# A nanobody against a HypC/HybG/HupF family chaperone

A cysteine just after the initial methionine marks one edge of the site on this target, a HypC/HybG/HupF family hydrogenase formation chaperone from the Patescibacteria group. All structures and effects on binding described here were computed, and none was checked by experiment.

Target sequence: MCLATPSKVVKIENDWAVVESLPTGKAGNNHQHRVNLALLKDVKIGDYLLIHDQLAINKVAENEAKQILKLIEDHRKH

Starting nanobody: QVQLQESGGGLEQPGGSLRLSCATSGVTLRLLAIGWYRQAPGKQRELVATFGSEGRAYYADFVEGRFTISRDNAKNTVYLQMNGLRPEDTAVYYCHALFLDSSTMRVLQYWGQGTQVTVSS

Predicted structure:
């Protein structure tokens, strides 16, 4: 099941962003990766995005990103 | 509740065209993205094209300008116009959608049952 995961924008490179995964509650490093911005306008550094298959699909508020991540984490543990 | 129904697949010659349709029903949630994935036998499912809530589209590199995604809001239907078909396009094409339930902040994923596209020499 591919779920949208929240990430924070740390760099913007034209049509791409480098994002940092939000902490998942597992021990490990926050990974950076590139996501495509073709679906969104006006993305800036510090924005929170929902990511699906390396594609940014939506902007969300920080608190919403954390709520979504928490739900994803709870679902995966079961 | 939400249902995605694909149609429009079939057998075509190289260079031919097909138009896939994905009818959506039961939608009471905020659409985040809707589009098409494909899966050939023995291969991983891959994104073909998708349409976002802001009215923008994304196409995978292999599409090379041959396919166009579009939406008819009056019919609640998303289309994939496939031109210049190649044998490598042979796959099952799946409609795929993501929704947000704002009341629970759950992201929900739905898949259609798939429609077969076969391009033969």
């Amino acid at each position: 099941m591919c779920l949208a995961t929240p990430s924070k924008v740390v760099k913007i490179e034209n049509d791409w962003a480098v994002v940092e995964s939000l902490p998942t509650g597992k021990a490990g490093n926050n990974h950076q990766h590139r996501v495509n911005l073709a679906l969104l306008k006006d993305v800036k550094i510090g924005d929170y995005l929902l990511i699906h298959d390396q594609l940014a699909i939506n902007k969300v508020a920080e608190n919403e990103a954390k709520q979504i991540l928490k739900l994803i984490e709870d679902h995966r543990k079961h | 509740q939400v249902q995605l129904q694909e149609s429009g697949g079939g057998l075509e010659q190289p260079g031919g065209s097909l138009r896939l349709s994905c009818a959506t029903s039961g939608v009471t949630l905020r659409l985040l993205a809707i589009g098409w994935y494909r899966q050939a036998p023995g291969k991983q499912r891959e994104l073909v094209a998708t349409f976002g809530s802001e009215g923008r589209a994304y196409y995978a590199d292999f599409v090379e300008g041959r396919f166009t995604i579009s939406r008819d809001n009056a019919k609640n239907t998303v289309y994939l116009q496939m031109n210049g078909l190649r044998p490598e396009d042979t796959a099952v094409y799946y409609c795929h959608a993501l929704f947000l339930d704002s009341s629970t902040m759950r992201v929900l994923q739905y898949w259609g049952q798939g429609t077969q596209v076969t391009v033969s020499s």

Residues are numbered sequentially along each chain, without an antibody numbering scheme. Each variant was built on and compared with the baseline, the best design up to that point.

## The N-terminus and the Leu39 loop

The first variant changed binder Gly52 to Phe and Gln109 to Ile, and predicted affinity fell sharply. Gly52 in CDR2 had grazed target Leu39, while Gln109 in CDR3 had rested on target Cys2. No reliable pose emerged, although a phenyl ring may have been too bulky beside Leu39.

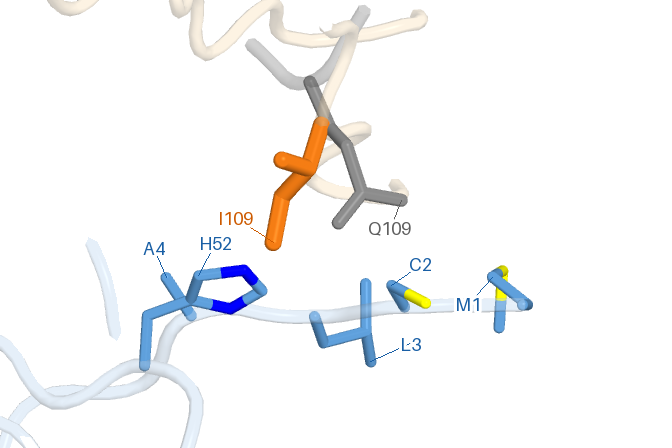
Gln109 to Ile near target Cys2 and His52, with the old side chain in gray, the new one in orange and target residues in blue. In every panel, a dashed line is a polar contact in that particular model; a bond that most other predictions lack is treated as absent in the text.

Changing binder Leu32 to Gly and Glu54 to Gln was predicted to improve binding, and both changes entered the baseline. Gln54 kept the contact with target Leu40 and the hydrogen bond to the Lys41 backbone, and added packing on Lys41. Gly32 gave up most of leucine's contact with target Ile57 and Asn58. Removing that bulk may have let CDR1 settle closer, since binder Arg30 gained a hydrogen bond to the target Lys59 backbone, and the binder Leu31 backbone gained one to Asn58.

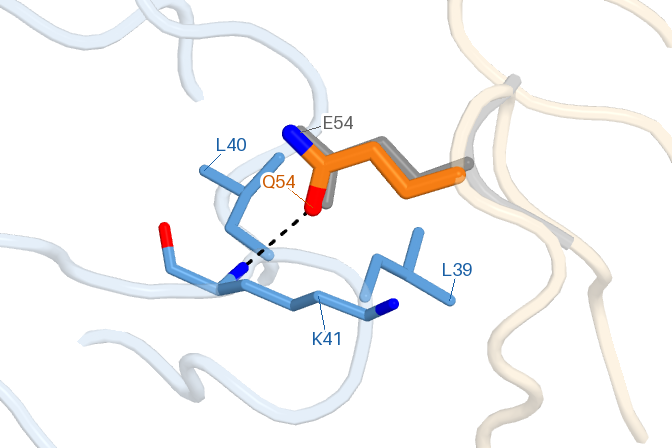
Glu54 to Gln beside target Leu39, Leu40 and Lys41.

## The Asn36 patch and the central strands

Binder Arg30 to Ser with Tyr58 to Gly was expected to hurt binding severely. Serine has far less reach than the arginine that had bonded to target Lys59, and glycine removed the ring lying on target Asn36, Ala38 and Leu55. The variant could not be placed with confidence.

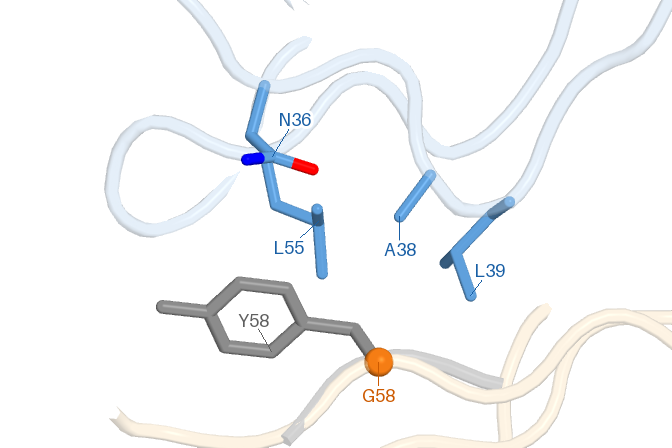
Tyr58 to Gly near target Asn36, Ala38 and Leu55, with the variant overlaid on the baseline pose.

With binder Phe51 changed to Val and Leu98 to Ile, predicted affinity rose, and this became the baseline. Position 51 remained at the fringe of target Leu39, and position 98 still packed on target His52 and Ile57. The new contacts lay elsewhere in CDR3, where Leu100 met target Ile68 and Gln109 hydrogen-bonded to the Cys2 backbone. Isoleucine's branching may have adjusted the loop, but its effect was not isolated.

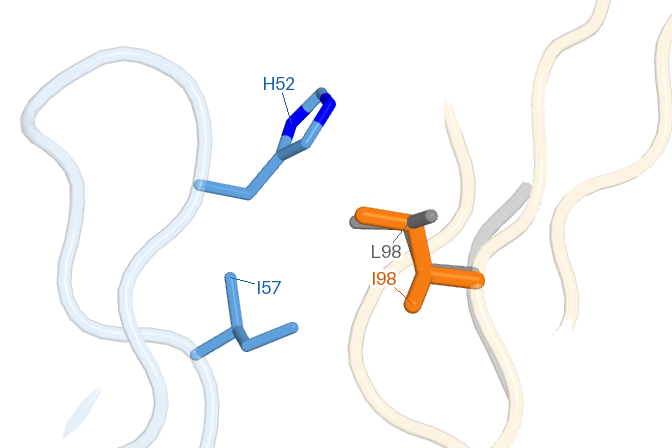
Leu98 to Ile beside target His52 and Ile57.

Changing binder Arg30 to Glu and Tyr58 to Asn was predicted to impair binding greatly, and no dependable pose was found. In the baseline, Arg30 formed a salt bridge with target Glu64, which a glutamate would be likely to repel. Asparagine also lacked the broad face that tyrosine had laid on the Asn36 patch.

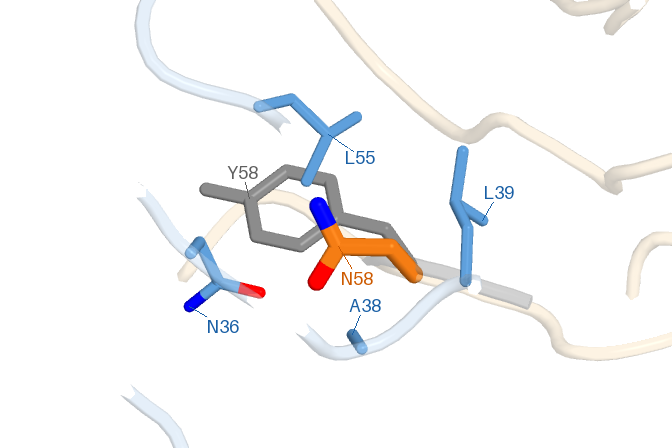
Tyr58 to Asn near target Asn36, Ala38 and Leu55, with the variant superimposed on the baseline pose.

## The outer loop and the helix

Binder Leu31 to Met with Arg56 to Leu left predicted affinity essentially unchanged, so the baseline stayed. Position 31 lost its backbone hydrogen bond to target Asn58, and binder Ala33 lost contact with Ile57. Leu56 gave up arginine's hydrogen bond to the target Ala38 backbone but still covered Leu39, Leu40 and Lys41, suggesting that a positive charge was dispensable there.

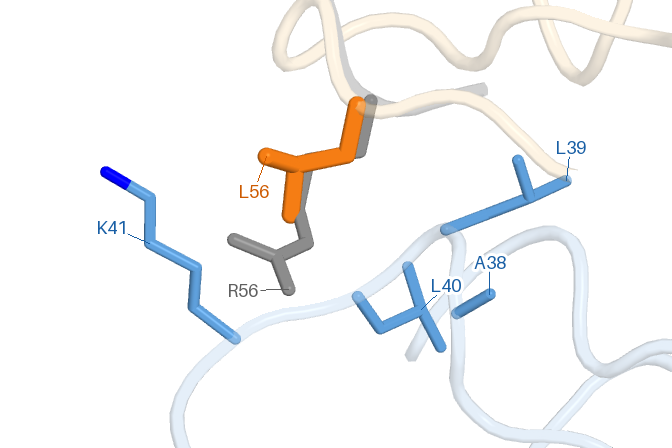
Arg56 to Leu alongside target Ala38 through Lys41.

Predicted affinity fell when binder Val51 reverted to Phe and Met105 changed to Gln. Either residue at 51 only brushed target Leu39. Met105, however, had spanned Glu64, Gln67 and Ile68 on the target helix, whereas Gln105 retained only Gln67. A polar amide probably suited Ile68 less well than methionine's flexible, nonpolar chain.

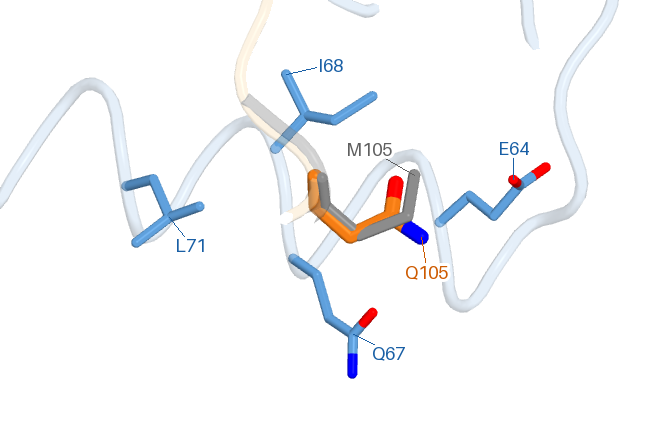
Met105 to Gln near target Glu64, Gln67, Ile68 and Leu71.

Binder Tyr58 to Lys with Ile98 to Leu was expected to hurt binding. Lys58 touched target Ala38 but not Asn36 or Leu55, consistent with a slender chain replacing a ring. Leu98 kept the same partners, yet CDR3 contacts shifted: Leu100 moved from target Ile68 to Leu50, and Met105 gained a backbone hydrogen bond with target Ala4. Binder Tyr37 also lost its hydrogen bond to target Asp53.

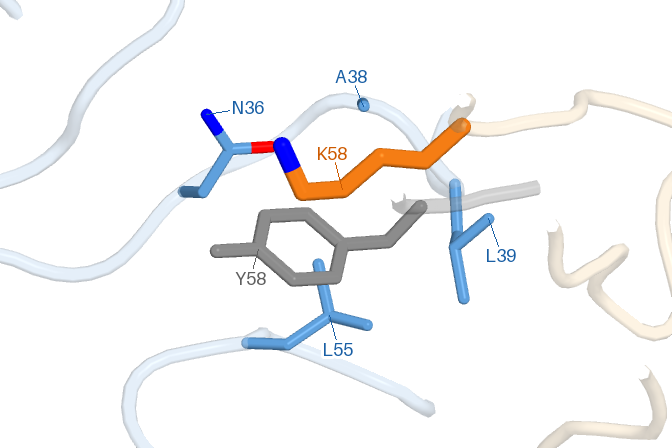
Tyr58 to Lys near target Asn36, Ala38 and Leu55.

Changing binder Arg56 to Ile and Met105 to Gln was predicted to impair binding. Ile56 lost the hydrogen bond to target Ala38 and the packing on Leu40, and binder Tyr58 slipped off Asn36. Gln105 again reached only target Gln67. This repetition pointed toward the helix contact as a cause, although position 105 was never changed alone.

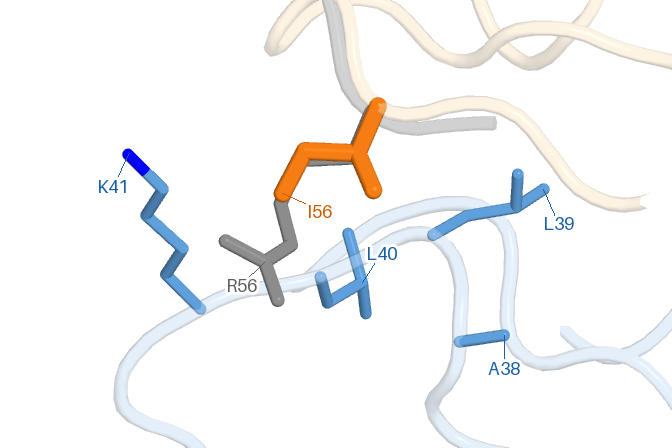
Arg56 to Ile alongside target Ala38 through Lys41.

## Around Ile57 and Leu39

Binder Ala33 to Gly with Gly52 to Pro caused a steep fall in predicted affinity and yielded no trustworthy pose. Glycine removed the methyl group that had rested on target Ile57. Proline may have denied CDR2 a backbone shape that glycine allowed near target Leu39.

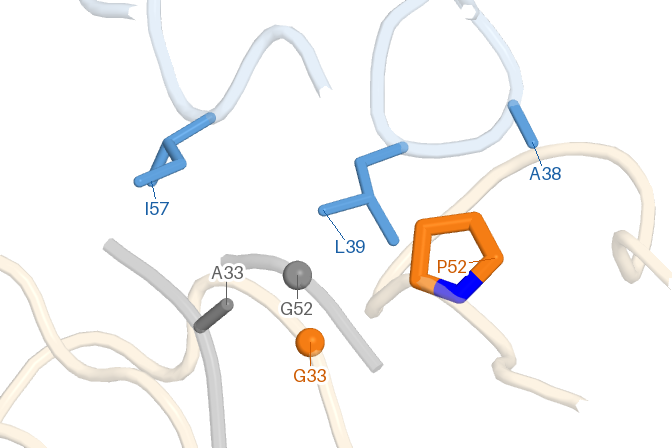
Gly52 to Pro and Ala33 to Gly near target Ala38, Leu39 and Ile57.

Changing binder Ile98 to Asn and Gln109 to Tyr was expected to hurt binding badly. The polar Asn98 made little contact with target His52 and Ile57, which both leucine and isoleucine had covered. Tyr109 packed on target Cys2 and His52 but lost the hydrogen bond to the Cys2 backbone. Binder Leu100 shifted from target Ile68 to Leu50, and new contacts from binder Tyr37 and His96 to His52 apparently did not compensate.

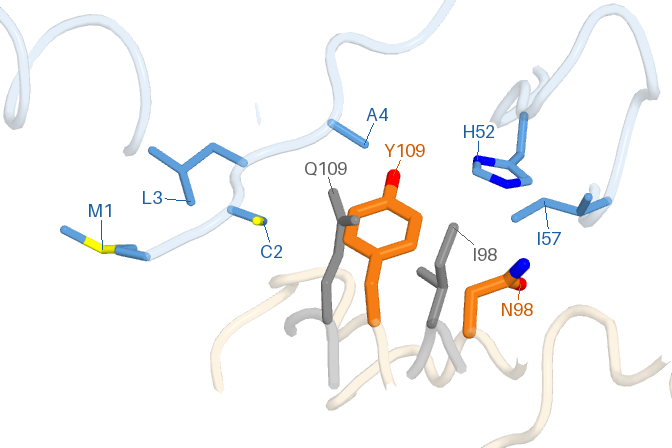
Gln109 to Tyr and Ile98 to Asn near target Cys2, His52 and Ile57.

Predicted affinity held about level with binder Gln54 changed to Glu and Arg56 to Asn, and neither change was kept. Glu54 preserved the hydrogen bond to the target Lys41 backbone but left Leu40, while Asn56 packed only on Leu39. The contacts did not explain why these losses were tolerated.

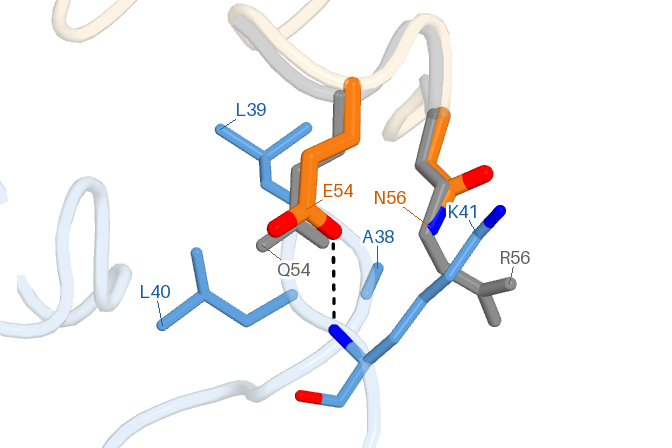
Arg56 to Asn and Gln54 to Glu alongside target Ala38 through Lys41.

Binder Ala33 to Leu with Gln54 to Val was predicted to impair binding severely. Leu33 reached target Leu39 as well as Ile57, but its bulk may have wedged the surfaces apart. Val54 lost the Leu40 contact and the hydrogen bond to the Lys41 backbone, a bond that both glutamine and glutamate had made.

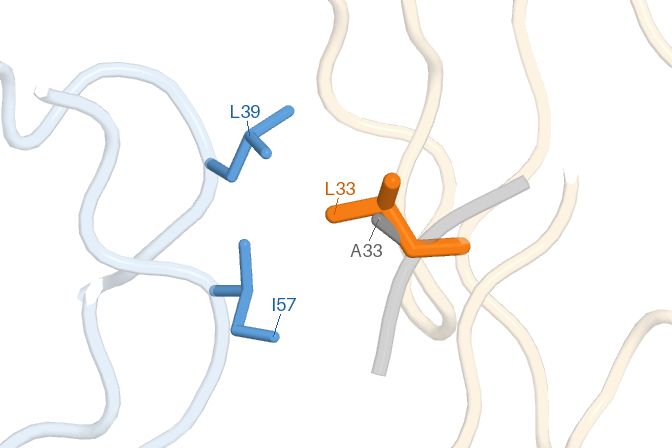
Ala33 to Leu beside target Leu39 and Ile57.

## The CDR1 and CDR2 contact surfaces

When binder Arg30 changed to Pro and Gly52 to Asp, predicted affinity dropped steeply and the pose became unreliable. Proline could offer neither arginine's hydrogen bond to target Lys59 nor its salt bridge with Glu64. Aspartate may have added unwelcome bulk and charge beside the nonpolar target Leu39.

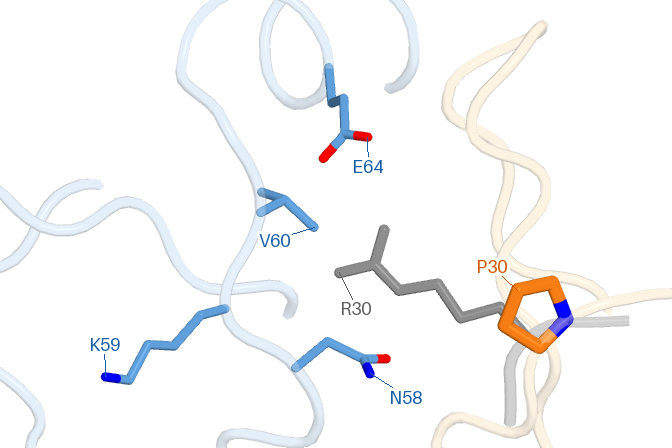
Arg30 to Pro near target Asn58, Lys59 and Glu64, with the variant overlaid on the baseline pose.

Binder Gly32 to Leu with Arg56 to Pro was expected to hurt binding. Leu32 regained its packing on target Ile57 and Asn58, but the hydrogen bond from the binder Leu31 backbone to Asn58 disappeared, again suggesting that bulk held CDR1 away. Pro56 lacked arginine's bond to target Ala38 and its contact with Leu40.

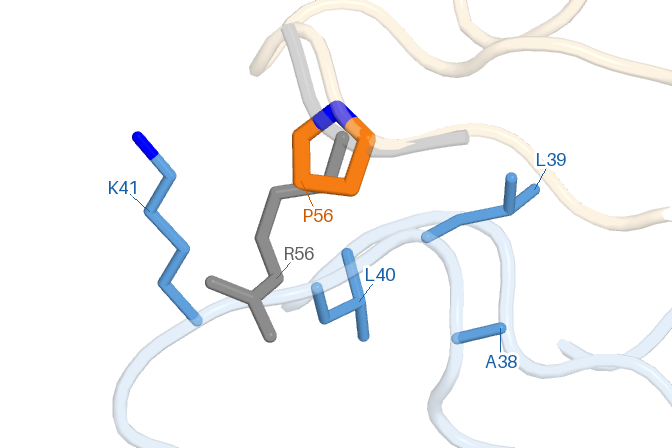
Arg56 to Pro alongside target Ala38 through Lys41.

Changing binder Thr50 to Leu and Gly52 to Pro lowered predicted affinity greatly. Pro52 packed on target Leu39, while Leu50 largely lost threonine's contact with it. Hydrogen bonds from binder Arg30, Leu31 and Gln54 to target Lys59, Asn58 and Lys41, respectively, were lost. Despite gains elsewhere, including a bond from binder Arg106 to target His75, crowding at Leu39 appeared to have displaced CDR1 and CDR2.

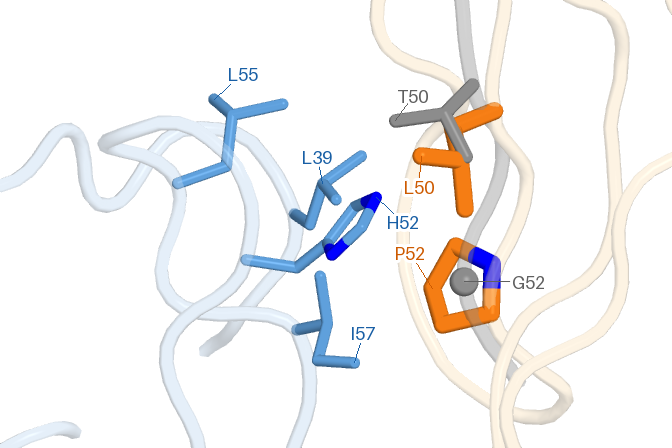
Thr50 to Leu and Gly52 to Pro near target Leu39, His52, Leu55 and Ile57.

## The whole interface

The best design carried Leu32 to Gly, Phe51 to Val, Glu54 to Gln and Leu98 to Ile. It was predicted to bind better than the starting nanobody, with moderate confidence in the modelled interface.

Final nanobody: QVQLQESGGGLEQPGGSLRLSCATSGVTLRLGAIGWYRQAPGKQRELVATVGSQGRAYYADFVEGRFTISRDNAKNTVYLQMNGLRPEDTAVYYCHAIFLDSSTMRVLQYWGQGTQVTVSS

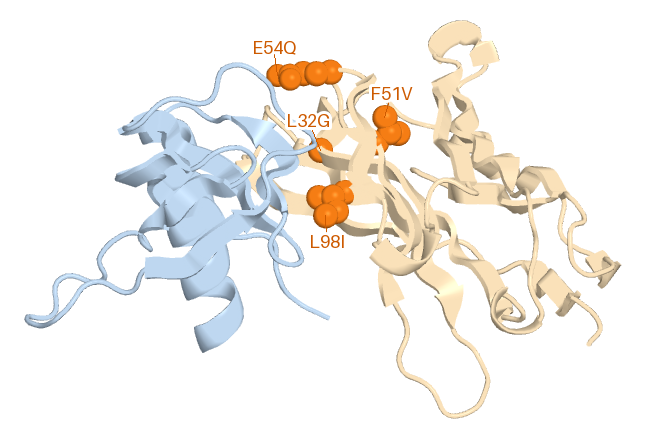
The final complex, with the target in pale blue, the binder in pale orange and side chains that differ from the start as orange spheres.

Because changes came in pairs, preferences at single positions remain inferences. The predictions favor nonpolar binder side chains against the target's strands and helix: Ile98 on His52 and Ile57, Leu100 on Ile68, and Met105 across Glu64, Gln67 and Ile68. They also favor aromatic Tyr58 over target Asn36, Ala38 and Leu55, and positively charged Arg30 near target Lys59 and Glu64. Long polar side chains at binder positions 54 and 109 appear suited to the backbone of target Lys41 and Cys2, respectively, while position 56 tolerated some variation.

Near target Leu39 and Ile57, the predictions favor small binder residues, namely Gly32, Ala33 and Gly52. They argue against adding bulk there, introducing polar groups at 98 or 105, removing the ring at 58, or replacing Gly52, as every variant that did so had lower predicted affinity.